The target was a SPOR domain-containing protein from Geobacteraceae, possibly a single domain of it: MTACGDGDGSANLPGTQRQYEWVALEQLLLPTPLPENGKYAILVGEFAVVEGANNLHLQVTALGLLSSIIPVVDKDGQHSFFVSAGSFESLDEAREHRLPISRDLRINDPLSIILLPPEN

The starting design was a 70-residue minibinder: SVDYDRIVEERLKDKGMIGAVGYKPDYVFVPVYFEKKDGIPYYAEVDVYTEEQALRFLDKVIALKESLDR

Folding the sequences together gives this model.
């Protein structure tokens, strides 16, 4: 049997940033023209530590929406964790869900649309 | 009572960014277009209910563009 597969709790500590597959912030921006077969999501939160992102992630999934925690690094080397809501096939579809998601999550801050990183 | 057109114009002035305002019954739509220093075009947008929300979005997009231009 796999020994302690679920017991790998060391991966969620802030001091072990090498364990994350970091995404460059610019990869989440909406380019023009939009990529072929891109997936889009609503950015519902940004956190300095993964523990804060986990809480919001669970709230999104409780609404029945897909959600991801995306480890992000900007050009200044600043690390953060983005929480996405949904996985939409077009920008127009994402736009249709932006305000309903904001209301369901009770978020007063404006919500951005991001390009989800490729699955791999 | 809030003049979103003035807010957007003044905030983006001389930033190399173009914004517009779409007034809706329940909210205000604010699209922003900009190009990175290397000429790659990007787009950001938001729906806001208040002046504060518009300013926070505009400041965030400006900071993002400035970071990308470094």
């Amino acid at each position: 049997m796999t020994a302690c597969g679920d017991g790998d709790g060391s991966a969620n500590l802030p001091g072990t940033q090498r364990q994350y597959e970091w995404v460059a912030l610019e990869q989440l921006l909406l380019p023009t023209p939009l990529p072929e077969n891109g997936k889009y999501a609503i950015l519902v939160g940004e956190f300095a530590v993964v523990e804060g992102a986990n809480n919001l992630h669970l709230q999104v999934t409780a609404l029945g929406l897909l959600s991801s925690i995306i480890p992000v690094v900007d050009k200044d080397g600043q690390h953060s964790f983005f929480v996405s809501a949904g996985s939409f096939e077009s920008l127009d579809e994402a736009r249709e869900h932006r305000l309903p998601i904001s209301r369901d999550l009770r978020i007063n801050d404006p919500l951005s649309i991001i390009l989800l990183p490729p699955e791999n | 009572s809030v003049d979103y057109d003035r807010i957007v114009e003044e905030r983006l002035k001389d930033k190399g960014m173009i914004g517009a305002v779409g007034y809706k019954p329940d909210y205000v739509f604010v699209p922003v277009y900009f190009e990175k220093k290397d000429g790659i075009p990007y787009y950001a947008e938001v729906d806001v209910y208040t002046e504060e929300q518009a300013l926070r979005f505009l400041d965030k997009v400006i900071a993002l563009k400035e970071s990308l231009d470094r």

The site on the target included a largely hydrophobic stretch from Leu25 to Thr32, a helix bearing Leu91, Arg95, Arg98 and Leu99, and loops around Lys75–Asp76 and Asn108–Pro110. All structures and changes in binding described here were computed, and none was measured.

## Design 1: K60V

Valine replaced Lys60 in the binder's second helix. The starting design had no reliable pose, so the lysine had no assignable partners. Predicted binding was reduced, and the start remained the incumbent. The variant could not be placed either, leaving no contacts to explain the drop.

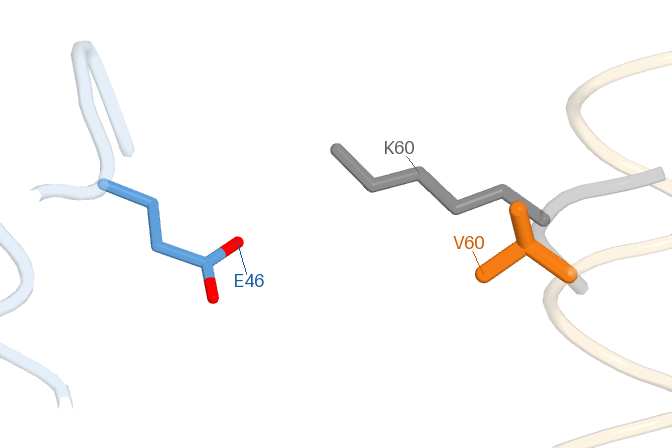
K60V is shown with target Glu46, with the old side chain gray, the new one orange and target residues blue. Here and below, any dashes link polar atoms that lie close in one sampled model; only those that persist from model to model count as bonds in the text.

## Design 2: V46A

Val46, in the binder's third strand and likewise without known partners, was shortened to alanine. The modelled interface improved greatly, and this design became the incumbent. It now had a defined pose, with the third strand hydrogen-bonded to the backbone of target Leu30 and Thr32. Ala46 itself only grazed target Arg98 and Pro110, so the benefit may have come from removing bulk that kept the strand from settling.

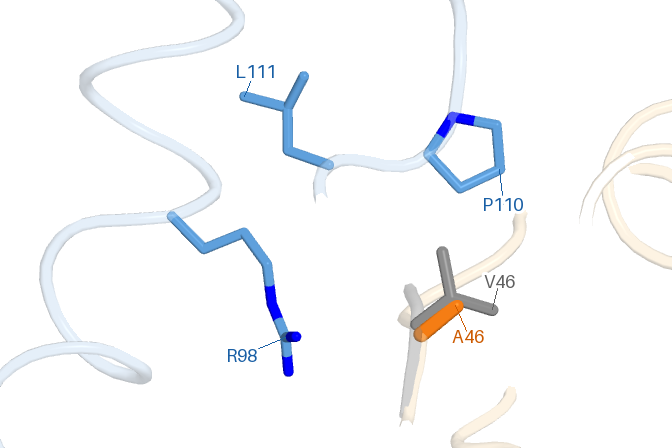
V46A is shown with target Arg98, Pro110 and Leu111.

## Design 3: L68H

Binder Leu68, near the end of the second helix, became histidine. The leucine had rested against target Glu26 and Leu29, with a backbone hydrogen bond to Lys75. This was a far poorer predicted binder, and it lost its defined pose. A polar ring was probably a bad substitute for an aliphatic side chain against Leu29.

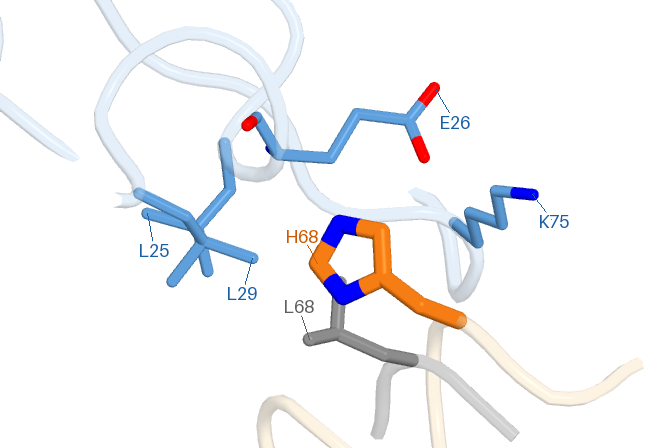
L68H is shown with target Leu25, Glu26, Leu29 and Lys75.

## Design 4: D47S+R56Y

Both edited residues had formed salt bridges, Asp47 in the third strand with target Arg98, and Arg56 in the second helix with target Asp109. The pair was predicted to diminish binding sharply. No dependable pose remained. Losing two complementary charges was a plausible cause, though neither edit was isolated.

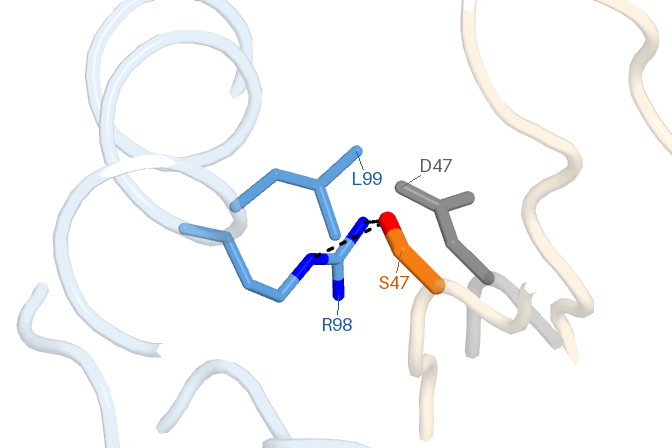
D47S is shown with target Arg98 and Leu99.

## Design 5: Y42D

Aspartate took the place of Tyr42, whose ring reached from the third strand onto target Leu29 and Pro31. The design was inferior by the score. Asp42 merely brushed target Leu30 and Thr32. New hydrogen bonds, from binder Glu45 to target Arg98 and binder Gln53 to target Asn108, apparently did not repay the lost hydrophobic cover.

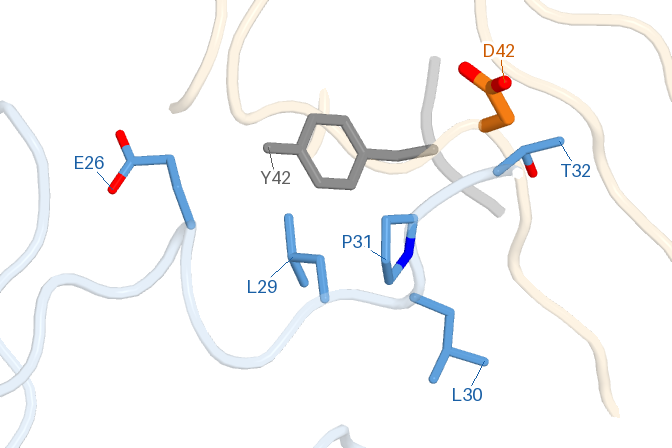
Y42D is shown with target Glu26, Leu29, Leu30, Pro31 and Thr32.

## Design 6: K36E+Y49R

The edits reversed the charge of second-strand Lys36, which lay near the similarly charged target Lys75, and put arginine at loop residue Tyr49, which leaned on target Leu99. The modelled interface deteriorated. Glu36 found no lasting partner, while Arg49 kept the Leu99 contact and hydrogen-bonded to target Ser102. Binder Pro41 lost its backbone bond with target Thr32, and binder Val48 left target Pro110, suggesting a less well seated strand.

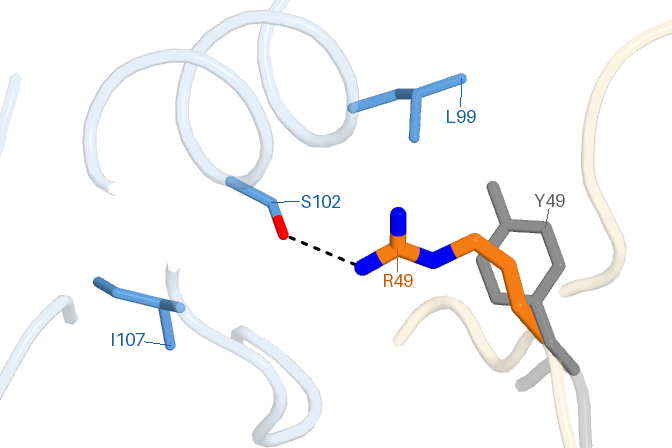
Y49R is shown with target Leu99, Ser102 and Ile107.

## Design 7: K60D+R70Q

Binder Lys60, now salt-bridged to target Glu46, became aspartate, and the terminal Arg70, paired with target Asp76, became glutamine. Predicted binding was greatly reduced, with no trustworthy pose. Removing two positive charges and setting an acid near Glu46 probably spoiled the charge match, although each edit's share was unclear.

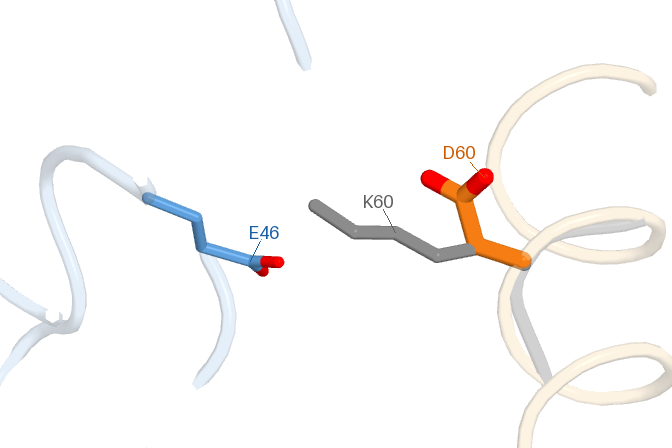
K60D is shown with target Glu46, with the variant laid onto the incumbent's pose.

## Design 8: K36R+A46G

Binder Lys36, close to target Lys75, became arginine, and Ala46, lightly touching target Arg98 and Pro110, became glycine. By the score the result was far inferior, and the binder could not be placed with confidence. Glycine may have made the third strand too flexible, but a larger cation near Lys75 could also have contributed.

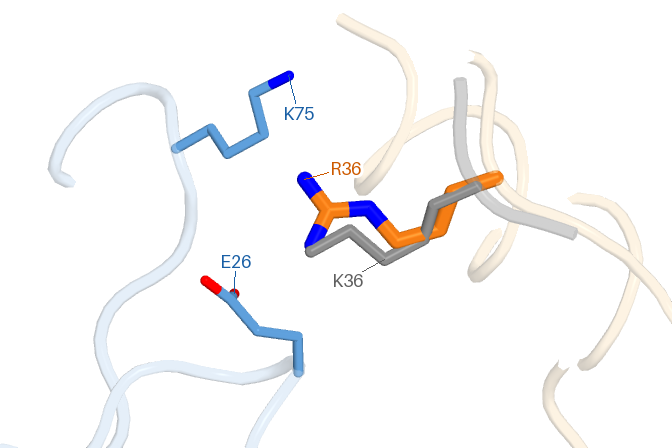
K36R is shown with target Glu26 and Lys75.

## Design 9: Y43L+E45R

Both edits fell in the third strand. Tyr43 had paired backbones with target Leu30, packed against it and hydrogen-bonded to Arg95, while Glu45 had lain against target Arg95 and Arg98, forming salt bridges with both. The modelled interface deteriorated severely, leaving no clear pose. An arginine facing two arginines was the likeliest problem, though leucine also gave up the tyrosine's ring and hydroxyl.

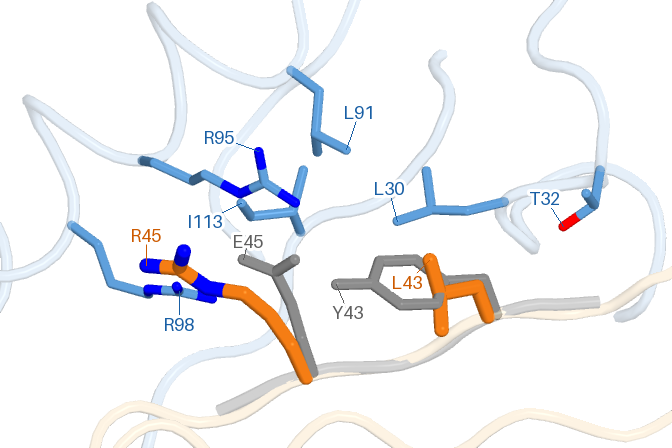
Y43L+E45R is laid onto the incumbent's pose, with target Leu30, Thr32, Leu91, Arg95, Arg98 and Ile113.

## Design 10: P41V+T50S

Valine replaced third-strand Pro41, which touched target Thr32 and shared a backbone hydrogen bond with it. Serine replaced Thr50, a loop residue without a steady partner. Together they were predicted to boost binding substantially, and both joined V46A in the incumbent.

Val41 kept the backbone pairing and added another hydrogen bond to Thr32, and binder Glu45 gained a backbone hydrogen bond to target Arg98. Ser50 remained unengaged. Valine favors strands and has the amide hydrogen that proline lacks, which could explain the gain, but it was not tested alone.

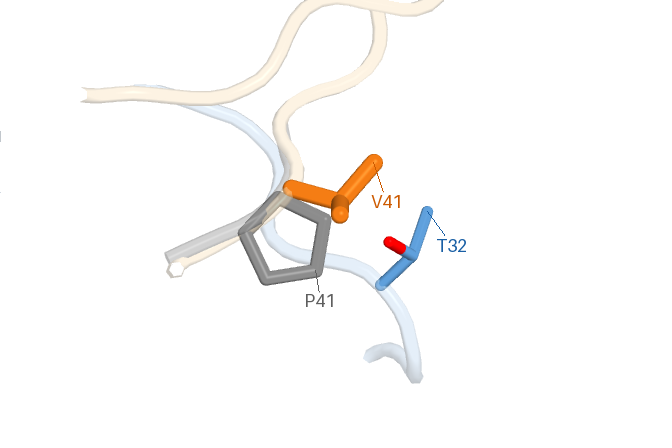
P41V is shown with target Thr32.

## Design 11: Y43F+E45D

These edits removed the hydroxyl of binder Tyr43, hydrogen-bonded to target Arg95, and shortened Glu45, which lay along target Arg95 and Arg98. The design was a poorer predicted binder. Phe43 reached additional target residues, Thr32 and Leu34, but lost the bond to Arg95. Asp45 kept both salt bridges without the packing, and binder Leu64 and Leu68 came away from target Leu29. Preserving ring and charge seemed insufficient to preserve the fit.

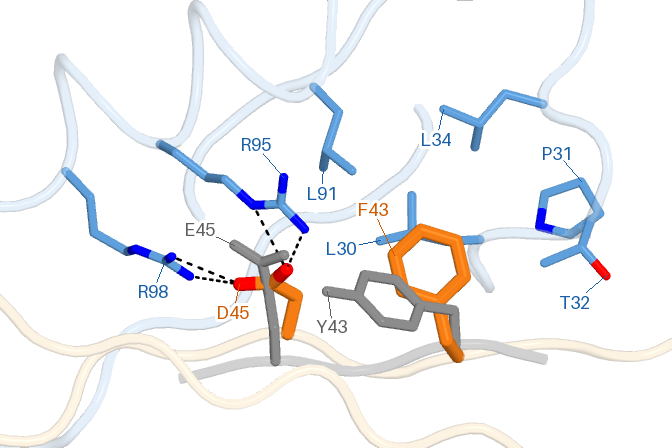
Y43F+E45D is shown with target Leu30, Thr32, Leu34, Leu91, Arg95 and Arg98.

## Design 12: Y42R+R70F

Binder Tyr42, covering target Leu29 and Pro31, became arginine, and Arg70, bonded to target Lys75 and Asp76, became phenylalanine. Predicted binding was reduced. Arg42 still touched Leu29 and reached the backbone of target Glu26 but left Pro31, and Phe70 held no stable contact. Binder Lys60 switched from target Glu46 to Asp109. Losing either the aromatic cover or the terminal salt bridge could have been responsible.

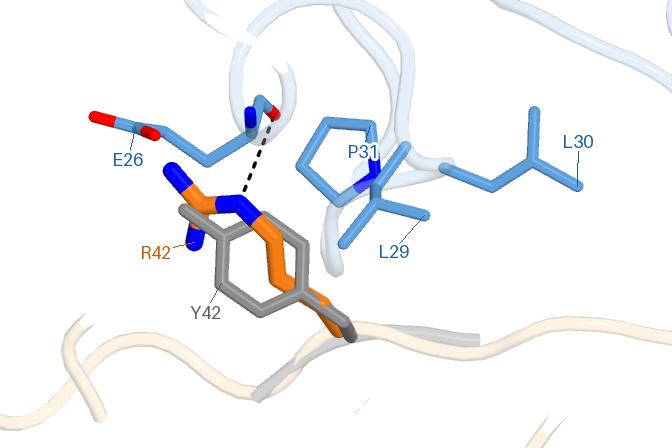
Y42R is shown with target Glu26, Leu29, Leu30 and Pro31.

## Design 13: F29R+R70H

Second-strand Phe29, at the fringe of target Arg95 and Arg98, became arginine, while histidine replaced Arg70, the partner of target Asp76. This combination was inferior by the score. Arg29 lay against Arg95, bringing positive charge near both target arginines, and His70 touched and hydrogen-bonded to Asp76 without a salt bridge. Both changes plausibly weakened the charge match.

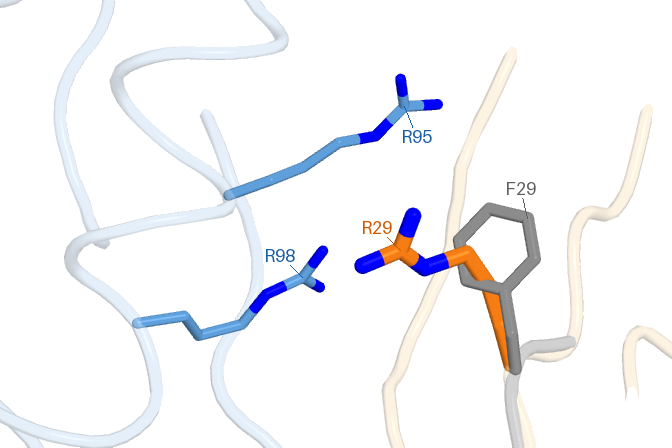
F29R is shown with target Arg95 and Arg98.

## Design 14: F29T+F57K

Two binder phenylalanines were replaced. Phe29 had skimmed target Arg95 and Arg98, and Phe57, in the second helix, had just reached target Pro110. Predicted binding fell steeply, and no reliable pose emerged. Such slight contacts hardly explained the loss, so the rings may instead have supported the binder's own fold.

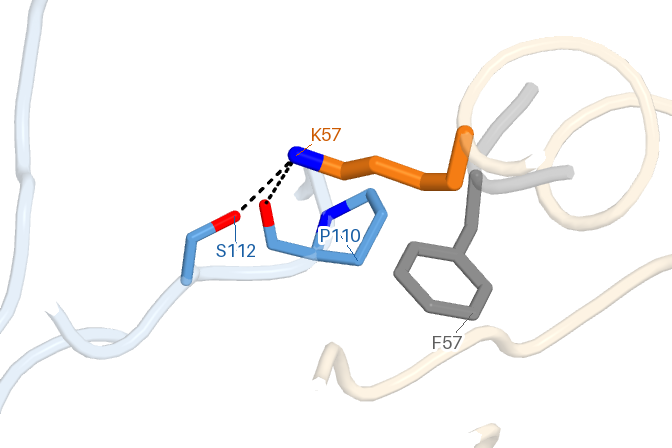
F57K is shown with target Pro110 and Ser112.

## Design 15: D47N

Binder Asp47, salt-bridged to target Arg98, became its neutral amide. Predicted binding was essentially unchanged, and the incumbent kept aspartate. Asn47 made only glancing contact with target Arg98 and Pro110. The bridge appeared dispensable, perhaps because binder Glu45 already engaged the same arginine.

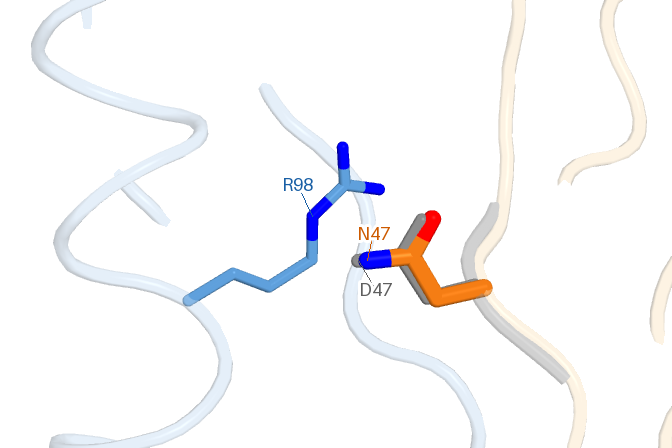
D47N is shown with target Arg98.

## Design 16: Q53K

Lysine replaced Gln53 in the second helix, where the glutamine had hydrogen-bonded to the backbone of target Asn108 and rested on Pro110. The edit was predicted to diminish binding greatly. Lys53 nevertheless kept both contacts and added packing against Asn108, while binder Val48 lost touch with Pro110. The added charge may have disturbed this corner, but the contacts did not account for so large a drop.

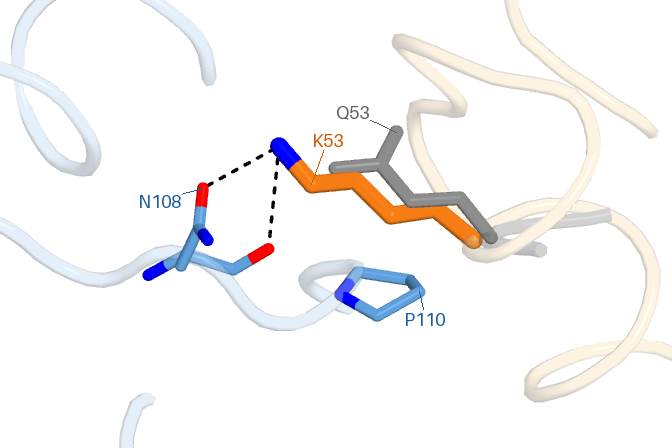
Q53K is shown with target Asn108 and Pro110.

## Design 17: K36A+L55D

Binder Lys36, by now salt-bridged to target Glu26, became alanine, and Leu55, a second-helix residue with no regular target contact, became aspartate. Predicted binding was improved, making this the incumbent. Neither new residue engaged the target steadily, but binder Ile40 settled onto target Pro31, and binder Gln53 added a hydrogen bond to target Asn108. The benefit was probably indirect and could not be assigned to either edit.

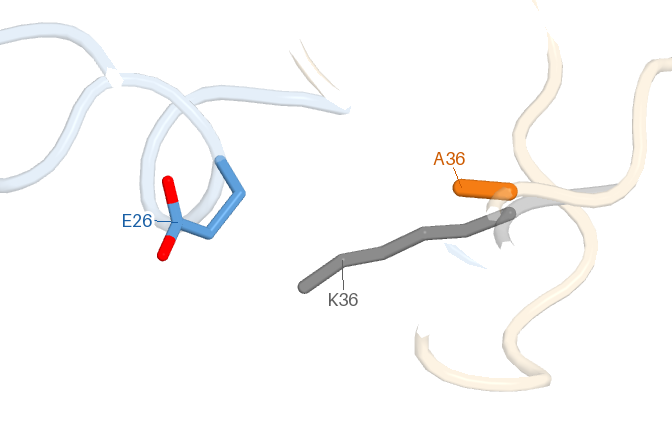
K36A is shown with target Glu26.

## The final design and what the target favors

Design 17 was the best overall, carrying K36A+P41V+V46A+T50S+L55D. It was a far better predicted binder than the start and had a confidently modelled interface.

Its sequence was: SVDYDRIVEERLKDKGMIGAVGYKPDYVFVPVYFEAKDGIVYYAEADVYSEEQADRFLDKVIALKESLDR

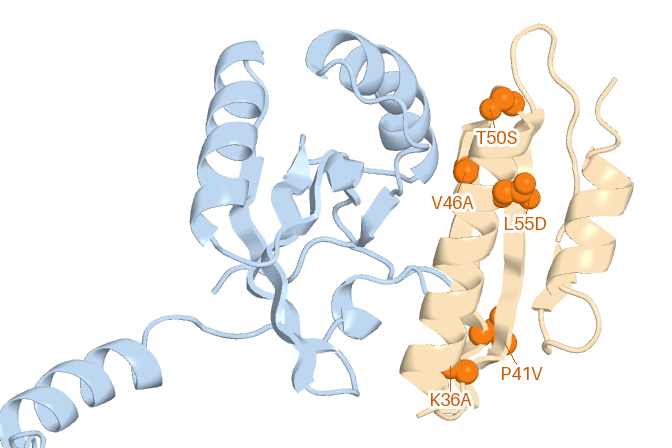
The final complex is shown with the target pale blue, the binder pale orange and side chains that differ from the start as orange spheres.

The predictions favored a binder strand pairing its backbone with target Thr32 and Leu30 through positions 41 and 43. Along that strand they favored valine at 41, hydrophobic Ile40 and aromatic Tyr42 over target Pro31 and Leu29, Tyr43 reaching target Leu91 and Arg95, and a glutamate at 45 against target Arg95 and Arg98. Alanine at 46 was the only edit shown to help by itself, while the charge at 47 seemed optional.

Around the strand, binder Val48 and a neutral, polar Gln53 met target Pro110, and aliphatic Leu64 and Leu68 covered the patch around target Leu29. Binder Arg56 and Arg70 supplied positive partners for target Asp109 and Asp76.

The predictions disfavored charged residues at binder position 42, lysine at 53 and histidine at 68. With the weaker evidence of paired edits, they also argued against positive charge facing target Arg95 and Arg98, glycine at binder position 46, and giving up the binder's Phe29, Phe57, Arg56 or Arg70.